Side-chain replacements in an antibody Fv against a carboxymuconolactone decarboxylase family protein

The starting design is an antibody Fv that has no well-defined position on its target, a carboxymuconolactone decarboxylase family protein from Roseovarius indicus. All structures and binding effects described here are inferred by computation, not observed in experiments.

The target sequence: MSEKHDAGMAVRRRVLGEAHVDRAEAAKTPLDAPFQEMITEGAWGTVWASDAISLRERSMLTLALLAATGNFEEIPMHIRATARTGASARDVAEAFQHVAV

The starting design: VH: QVQLQQSRAELARPGASVKMSCKASGYSFLKYDMQWVKQRPGQALEWIGYILPFNQQSKNNQKFKDKATLTADKSSSTAYMQLSSLTSDDSAVYYCARFTSKQSYWGQGTTLTVSS VL: DIVLTQSPAILSVTPGDSVSLSCRASQSVEEELHWYQQRSHESPRLLITYANKLASGIPSRFSGNGSGTDFTLNINSVETEDFGMYFCQQTFTITETFGGGTKLEIK

A model of the two together, with the target as the first chain:
């Protein structure tokens, strides 16, 4: 558990940026802490931490999934993250075209 | 307190390889990436890349793609950088560093001298 | 890669002067611009993070401003311990970069 949590935090800092992660961690409450731990280990420590596909590819997939599921509030954050994951403006456009089909 | 202790100065011949280390203490080694920076005498800092210790995932500046190999040993909390095919341009001080949004932690630097 | 251009290259001042150092990015880095001080034979020291926030333990005579492409580090009333090199760094993109530096020296 602590190793997967730590791995998740390291990837999260690389993808979203140090300041974002520090703010999110400072804003945790006892009420949402179990959910945040699940996200840290599952999303970050398991999925994003895998090198099976690149961070660029993961950004494209994440943006497509957010758009397809209507989770528009998270799209700006993940568009910002493309600067750190290496997804280009063209990559983002291609990912959204997939959603349209 | 966070400390990054780097290995001692290196003297090498052109064409050789060297491997330097950075031992971390005072924080959870797996929670942060470790970054490496080059500085030739009297010159600016150059970003080499980072290593994620938990899975050995790394990214180098394109300039250092075939020059530097970054690794880490989780059990000893130690990051390593190997420099290959050394030339006189590789003579520099090399730093390991770890960052947060409010602080930076740097090793003391390892000086590499490449001479024939 | 994002190029950070610092000016001036050398700034000669007398203790007590107030100075401004410039860092210009080749494209927007939003607020992800950080300033470091490096005294002779020392490791760099973080001064300003995210354009305008003081790093831990840094005196308030240091301040920063700017966003996007144009950034400034201000030192009010330079002290003798402030002489040395100053670098800006961007962390907005996957390949992070540093500026060429400004040397602050005694006149």
């Amino acid at each position: 558990m602590s190793e997967k949590h730590d791995a998740g935090m390291a990837v999260r800092r690389r993808v979203l940026g140090e300041a974002h992660v520090d703010r999110a961690e400072a804003a945790k409450t006892p009420l949402d802490a179990p959910f945040q731990e699940m996200i840290t280990e599952g999303a970050w420590g398991t999925v994003w931490a895998s090198d099976a596909i690149s961070l660029r590819e993961r950004s494209m997939l994440t943006l497509a999934l957010l758009a397809a599921t209507g989770n528009f509030e998270e799209i700006p954050m993940h568009i910002r993250a493309t600067a750190r994951t290496g997804a280009s403006a063209r990559d983002v456009a291609e990912a959204f075209q997939h959603v349209a089909v | 307190q966070v400390q990054l202790q780097q290995s001692r100065a290196e003297l090498a011949r052109p064409g050789a390889s060297v491997k330097m280390s950075c031992k971390a203490s005072g924080y959870s080694f797996l929670k942060y990436d470790m970054q490496w920076v080059k500085q030739r005498p009297g010159q600016a800092l150059e970003w080499i890349g980072y290593i994620l210790p938990f899975n050995q995932q790394s990214k180098n500046n394109q300039k250092f793609k075939d020059k530097a190999t970054l690794t880490a040993d989780k059990s000893s909390s130690t990051a390593y950088m190997q420099l290959s095919s050394l030339t006189s341009d590789d003579s520099a001080v090399y730093y390991c560093a770890r960052f947060t949004s409010k602080q930076s932690y740097w090793g003391q630097g390892t000086t590499l001298t490449v001479s024939s | 890669d994002i190029v950070l251009t610092q000016s001036p290259a050398i700034l000669s001042v007398t203790p007590g002067d107030s100075v401004s150092l410039s860092c210009r990015a080749s494209q927007s880095v939003e607020e992800e611009l950080h300033w470091y001080q490096q005294r002779s034979h020392e490791s760099p020291r973080l001064l300003i993070t995210y354009a305008n926030k003081l790093a831990s333990g840094i005196p308030s005579r240091f301040s920063g401003n700017g966003s996007g492409t144009d950034f400034t580090l201000n030192i009010n009333s330079v002290e003798t311990e402030d002489f040395g090199m100053y670098f800006c760094q961007q962390t907005f993109t996957i390949t992070e970069t540093f500026g060429g530096g400004t040397k602050l020296e005694i006149k």

Antibody residues carry the prefix H: for the heavy chain or L: for the light chain, and residues without a prefix belong to the target. Numbering runs sequentially along each chain and follows no antibody scheme. Each candidate is made from the working design, meaning the best so far, and compared with it.

1. With H:Q57->E, in CDR-H2, predicted affinity falls. The replacement turns a neutral amide into a carboxylate of nearly the same shape. The Fv cannot be placed reliably with either residue, so there are no contacts to explain the loss. The starting sequence remains the working design.

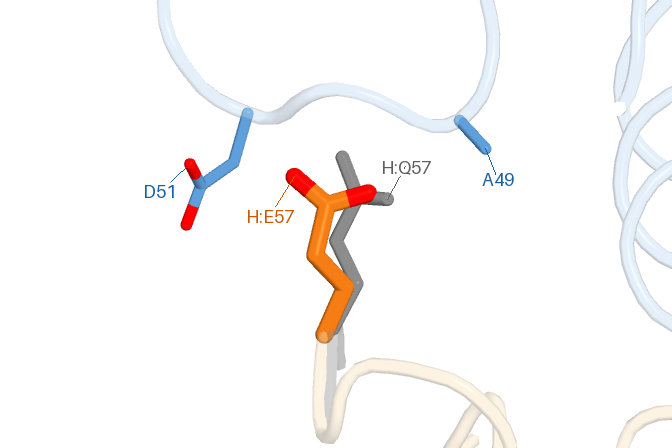
H:Q57->E near target A49 and D51, with the old side chain in gray, the new one in orange and target residues in blue. Here and below, any dashes link polar atoms that lie close in one sampled model; the text counts only contacts that most of the models share.

2. The candidate with H:D33->E, in CDR-H1, is predicted to bind better. The Fv now takes up a defined position, in which H:E33 forms a salt bridge with target R14, although it also lies close to the like charge of E18. Aspartate and glutamate carry the same charge, so the likely difference is reach, with the extra methylene bringing the carboxylate to the arginine. This becomes the working design.

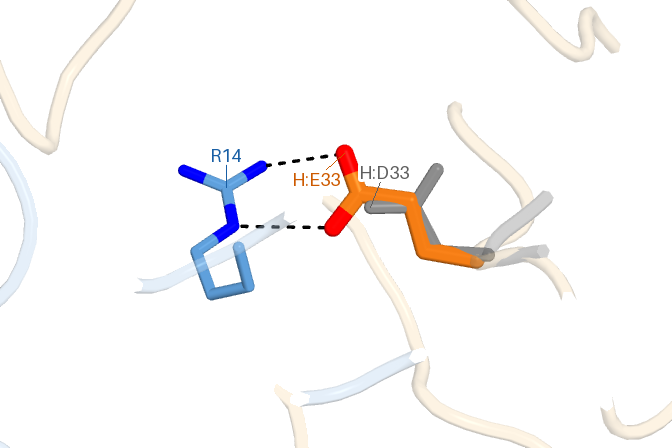
H:D33->E, shown with target R14.

3. H:T100->R, in CDR-H3, makes predicted affinity fall sharply. The threonine only grazes target E18 and D22, and an arginine might seem a natural partner for those acids, yet the complex loses its defined arrangement. The long side chain may not fit, or its charge may be unwelcome near R14, but neither idea can be checked without a reliable structure. The threonine stays.

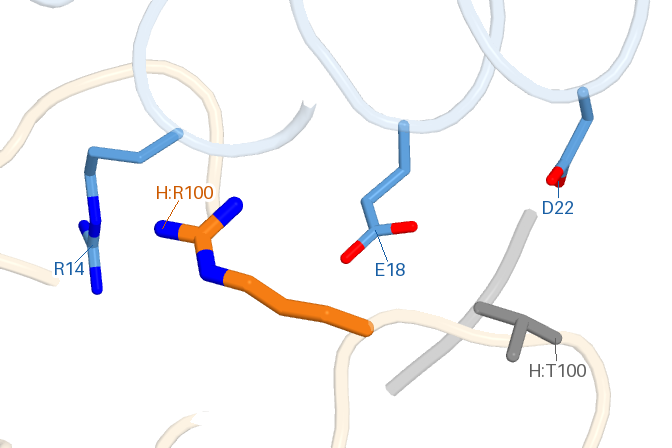
H:T100->R, with target R14, E18 and D22.

4. At the same position, H:T100->D leaves predicted affinity about level. The aspartate puts a negative charge near target D22, while elsewhere H:Q57 comes to rest against D51, and these effects may offset each other. Since an acid is tolerated here and arginine is not, the neighboring acids alone are a poor guide to what fits. The replacement is not kept.

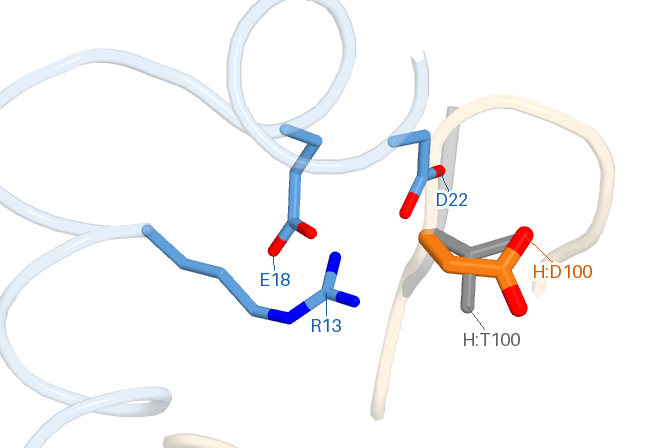
H:T100->D, with target R13, E18 and D22.

5. The candidate carrying H:F54->Y, in CDR-H2, is predicted to bind about as well as the working design. Phenylalanine lies on a nonpolar patch formed by target A7, A10, V11 and A49, whereas tyrosine, with its added hydroxyl, keeps only the contact with A7. Covering the whole patch appears not to be essential. H:F54 is retained.

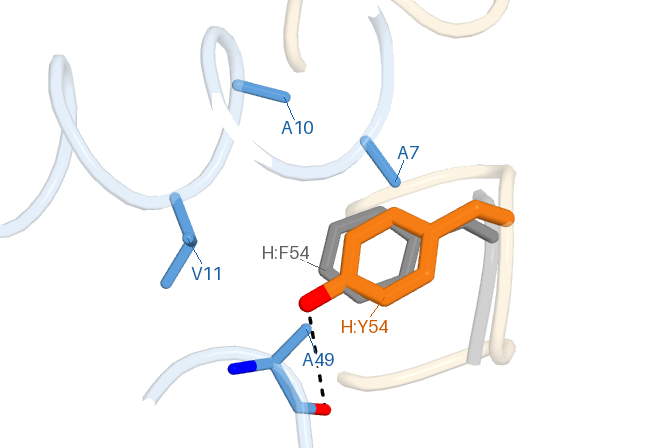
H:F54->Y beside target A7, A10, V11 and A49.

6. Predicted affinity rises with L:I94->E, in CDR-L3. Both residues make a main-chain hydrogen bond to the backbone of target A83 and lie against R84, so the contacts do not explain the gain. A carboxylate near that arginine plausibly offers electrostatic attraction that isoleucine cannot, though no salt bridge between them appears. The replacement joins H:E33 in the working design.

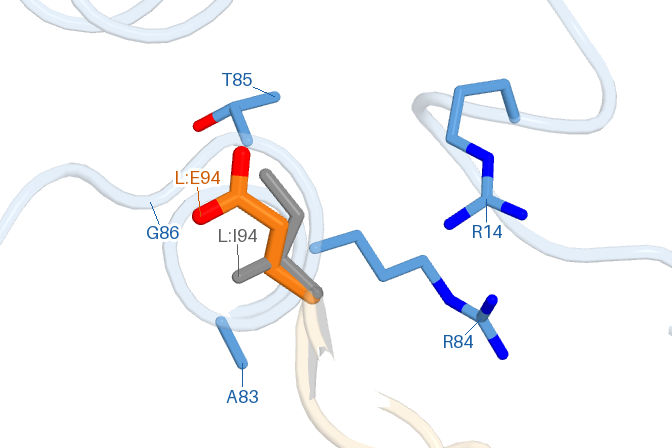
L:I94->E, with target R14 and the stretch from A83 to G86.

7. H:F54->L brings no appreciable change in predicted affinity. In the current working design the ring touches target A7, A10 and A49. Leucine keeps A7 and exchanges the others for E3, which the framework residue H:K74 also now meets. An aromatic ring therefore seems dispensable here, but leucine offers no advantage and is not carried forward.

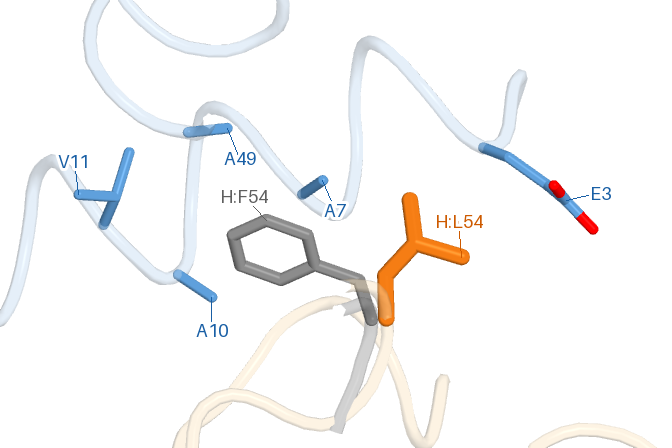
H:F54->L among target E3, A7, A10, V11 and A49.

8. With H:Y32->K, in CDR-H1, the Fv is predicted to bind far worse. The tyrosine rests against target R13, and with lysine in its place the Fv no longer settles on the target. An aromatic ring suits the flat, positive guanidinium of arginine. Lysine removes that surface and brings a like charge, and either could account for the loss. The working design keeps its tyrosine.

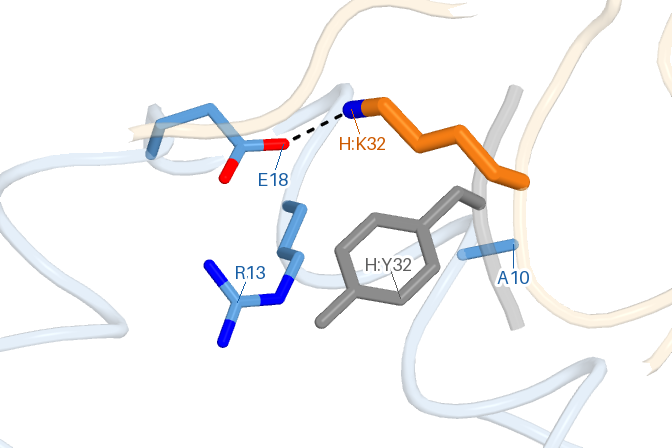
H:Y32->K, with target A10, R13 and E18.

9. Predicted affinity falls with H:F54->V. Of the phenylalanine's partners, target A7, A10 and A49, valine holds only A7. Nearby, H:L52 loses its contact with A10, although H:L30 gains one with D6. Tyrosine also touches only A7 without a penalty, so the better explanation may be that short, beta-branched valine fills less space and unsettles its neighbor's packing. The candidate is set aside.

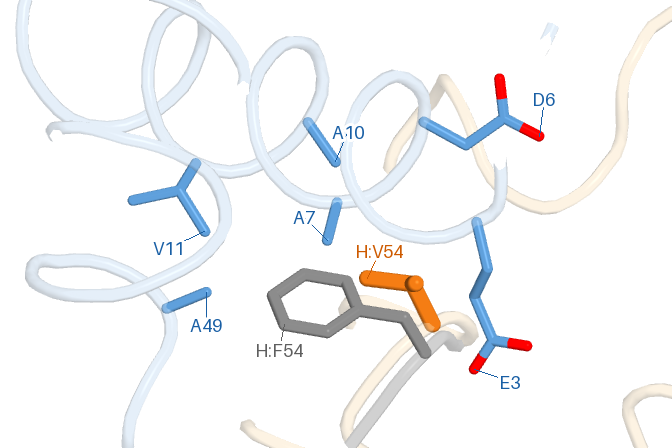
H:F54->V among target E3, D6, A7, A10, V11 and A49.

10. H:K31->R, in CDR-H1, leaves predicted affinity essentially where it is. Either residue lies along target D6 and M9 and forms a backbone-to-backbone hydrogen bond with A10. Both side chains are long and positive, and the hydrogen bond uses neither, which probably makes them interchangeable. The lysine stays.

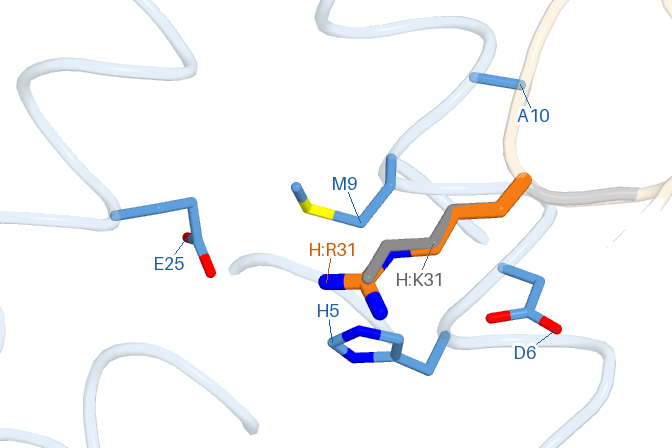
H:K31->R, with target H5, D6, M9, A10 and E25.

11. The candidate with H:N55->S, in CDR-H2, is predicted to bind better. Asparagine hydrogen-bonds to the backbone of target A49, whereas serine simply sits against that residue. Meanwhile H:Q57 gains hydrogen bonds to the backbone of W48 and S50 and packs against S50, and H:E33 is no longer close to E18. The smaller residue may let the CDR settle against this target loop, giving up a bond of its own for a better fit around it. This becomes the working design.

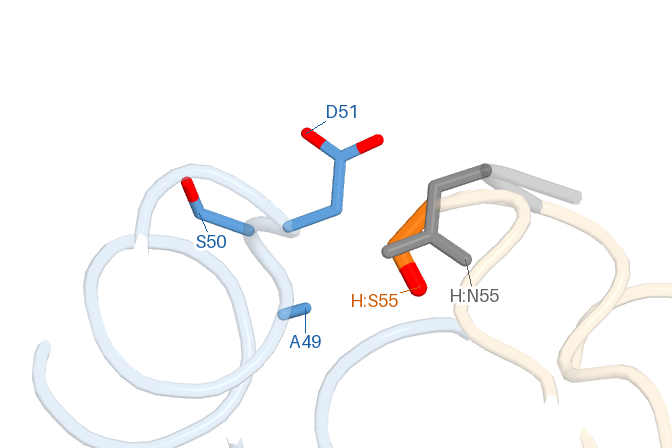
H:N55->S beside target A49, S50 and D51.

12. With H:E33->M, predicted affinity falls. Methionine is long enough to touch target R14, but plain packing takes the place of the salt bridge. Taken with the original aspartate, this suggests that the position needs both length and negative charge, and that either alone falls short. The glutamate is retained.

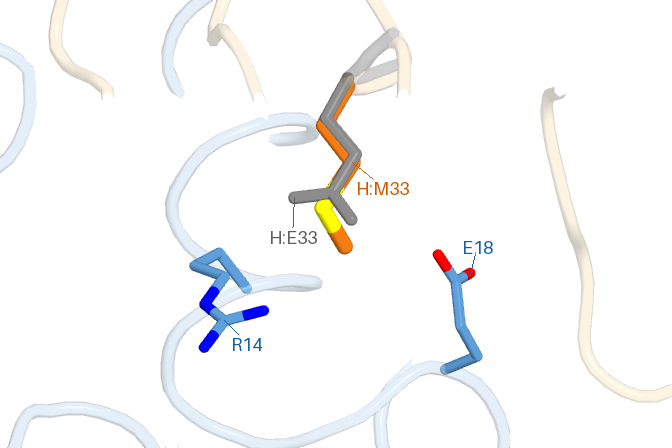
H:E33->M, with target R14 and E18.

13. H:L52->Y, in CDR-H2, gives a candidate predicted to bind much worse. Leucine fits against target A10 and V11 on the face of a helix, while the tyrosine version has no dependable placement. A close nonpolar contact probably leaves little room for a larger, rigid ring with a polar tip. H:L52 stays.

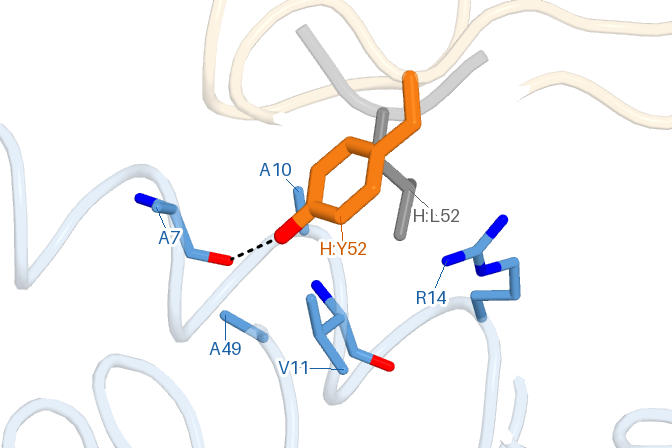
H:L52->Y among target A7, A10, V11, R14 and A49.

14. Predicted affinity holds steady with L:E96->D, in CDR-L3. The glutamate forms a salt bridge with target R14, and the shorter aspartate makes no persistent contact with the target. Losing the bridge costs surprisingly little, perhaps because H:E33 already supplies R14 with a countercharge. The working design is unchanged.

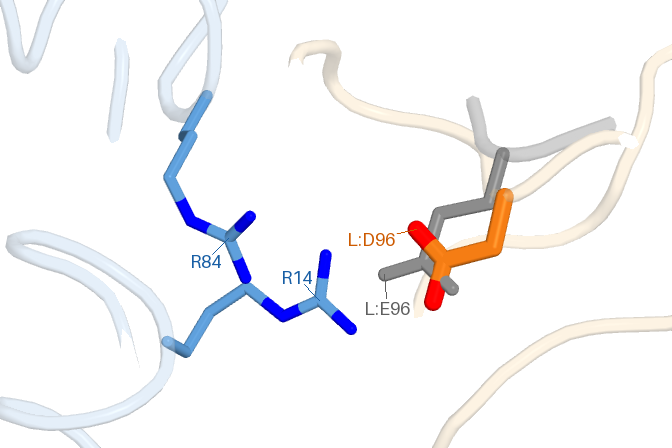
L:E96->D, with target R14 and R84.

15. The candidate with H:F99->T, in CDR-H3, is predicted to bind about equally well. Both the large ring and the small polar side chain merely brush target E18. The position seems to contribute little directly, which would explain why so different a residue passes unnoticed. It is not adopted.

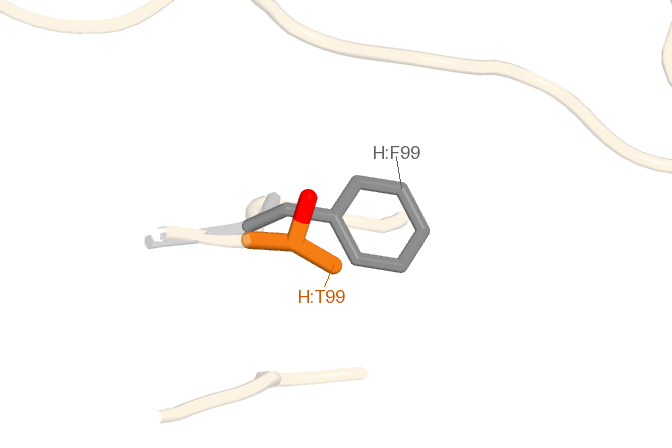
H:F99->T, with no target residue near enough to be drawn.

16. L:Y50->D, in CDR-L2, makes little difference to predicted affinity. Tyrosine lies against target A19 and hydrogen-bonds to its backbone. Aspartate hardly reaches A19, and H:S101 loses its contact with that residue too. The interactions around A19 thus appear to carry little weight, but with nothing gained the tyrosine remains.

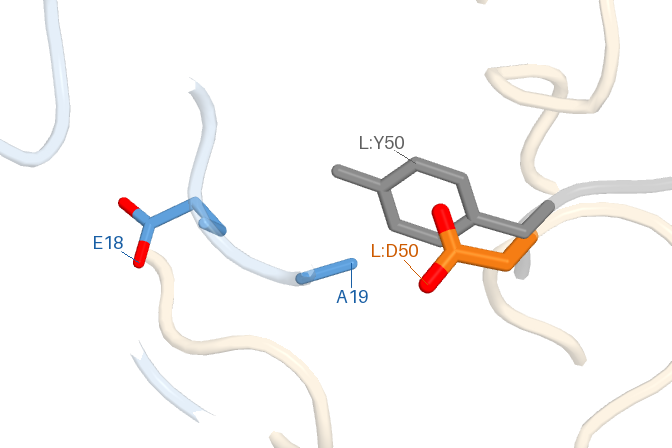
L:Y50->D beside target E18 and A19.

17. With L:T91->Q, in CDR-L3, predicted affinity is about the same. Threonine makes only glancing contact with target R84, while glutamine hydrogen-bonds to it through its own backbone. H:S101 again loses contact with A19. The gain and the loss may cancel, or both may be minor, and the replacement is not kept.

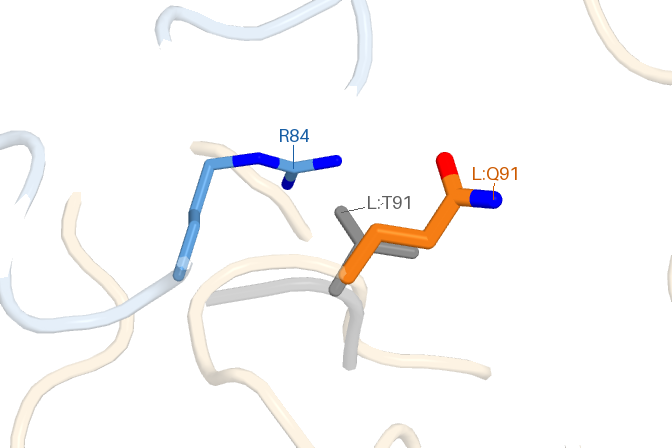
L:T91->Q, shown with target R84.

The best design overall is candidate 11, which combines H:D33->E, L:I94->E and H:N55->S. It is predicted to bind far better than the starting design, although confidence in its modelled interface is only moderate.

The final design: VH: QVQLQQSRAELARPGASVKMSCKASGYSFLKYEMQWVKQRPGQALEWIGYILPFSQQSKNNQKFKDKATLTADKSSSTAYMQLSSLTSDDSAVYYCARFTSKQSYWGQGTTLTVSS VL: DIVLTQSPAILSVTPGDSVSLSCRASQSVEEELHWYQQRSHESPRLLITYANKLASGIPSRFSGNGSGTDFTLNINSVETEDFGMYFCQQTFTETETFGGGTKLEIK

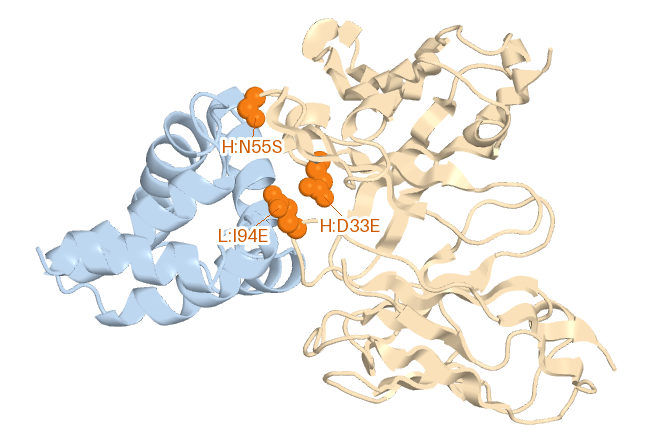
The whole final complex, with the target in pale blue, the binder in pale orange and the side chains that differ from the start as orange spheres.

On this target, the predictions favor a binder that lays CDR-H1 and CDR-H2 along the helical surface from E3 to R14. The clearest preferences are a long acid at H:33 to pair with R14, tyrosine over lysine at H:32 against R13, and leucine over a bulkier ring at H:52 against A10 and V11. H:54 accepts phenylalanine, tyrosine or leucine, suggesting a need for a fairly large, mostly nonpolar side chain, and H:31 takes either lysine or arginine. The final model also has H:S28 hydrogen-bonded to D6 and H:K74 in a salt bridge with E3, though no candidate tests those positions.

Around that core, the predictions favor a small serine at H:55, with glutamine at H:57 reaching the backbone of W48 and S50. In the light chain they prefer glutamate to isoleucine at L:94 beside R84, an arginine that also pairs with L:E32. Positions H:99, L:50, L:91 and L:96 each tolerate the replacement tried, even where a hydrogen bond or salt bridge disappears.

The choices to avoid, by these predictions, are above all arginine at H:100, lysine at H:32 and tyrosine at H:52, each of which leaves the Fv without a defined position. Smaller penalties come with valine at H:54, aspartate or methionine at H:33 and, at least in the starting design, glutamate at H:57.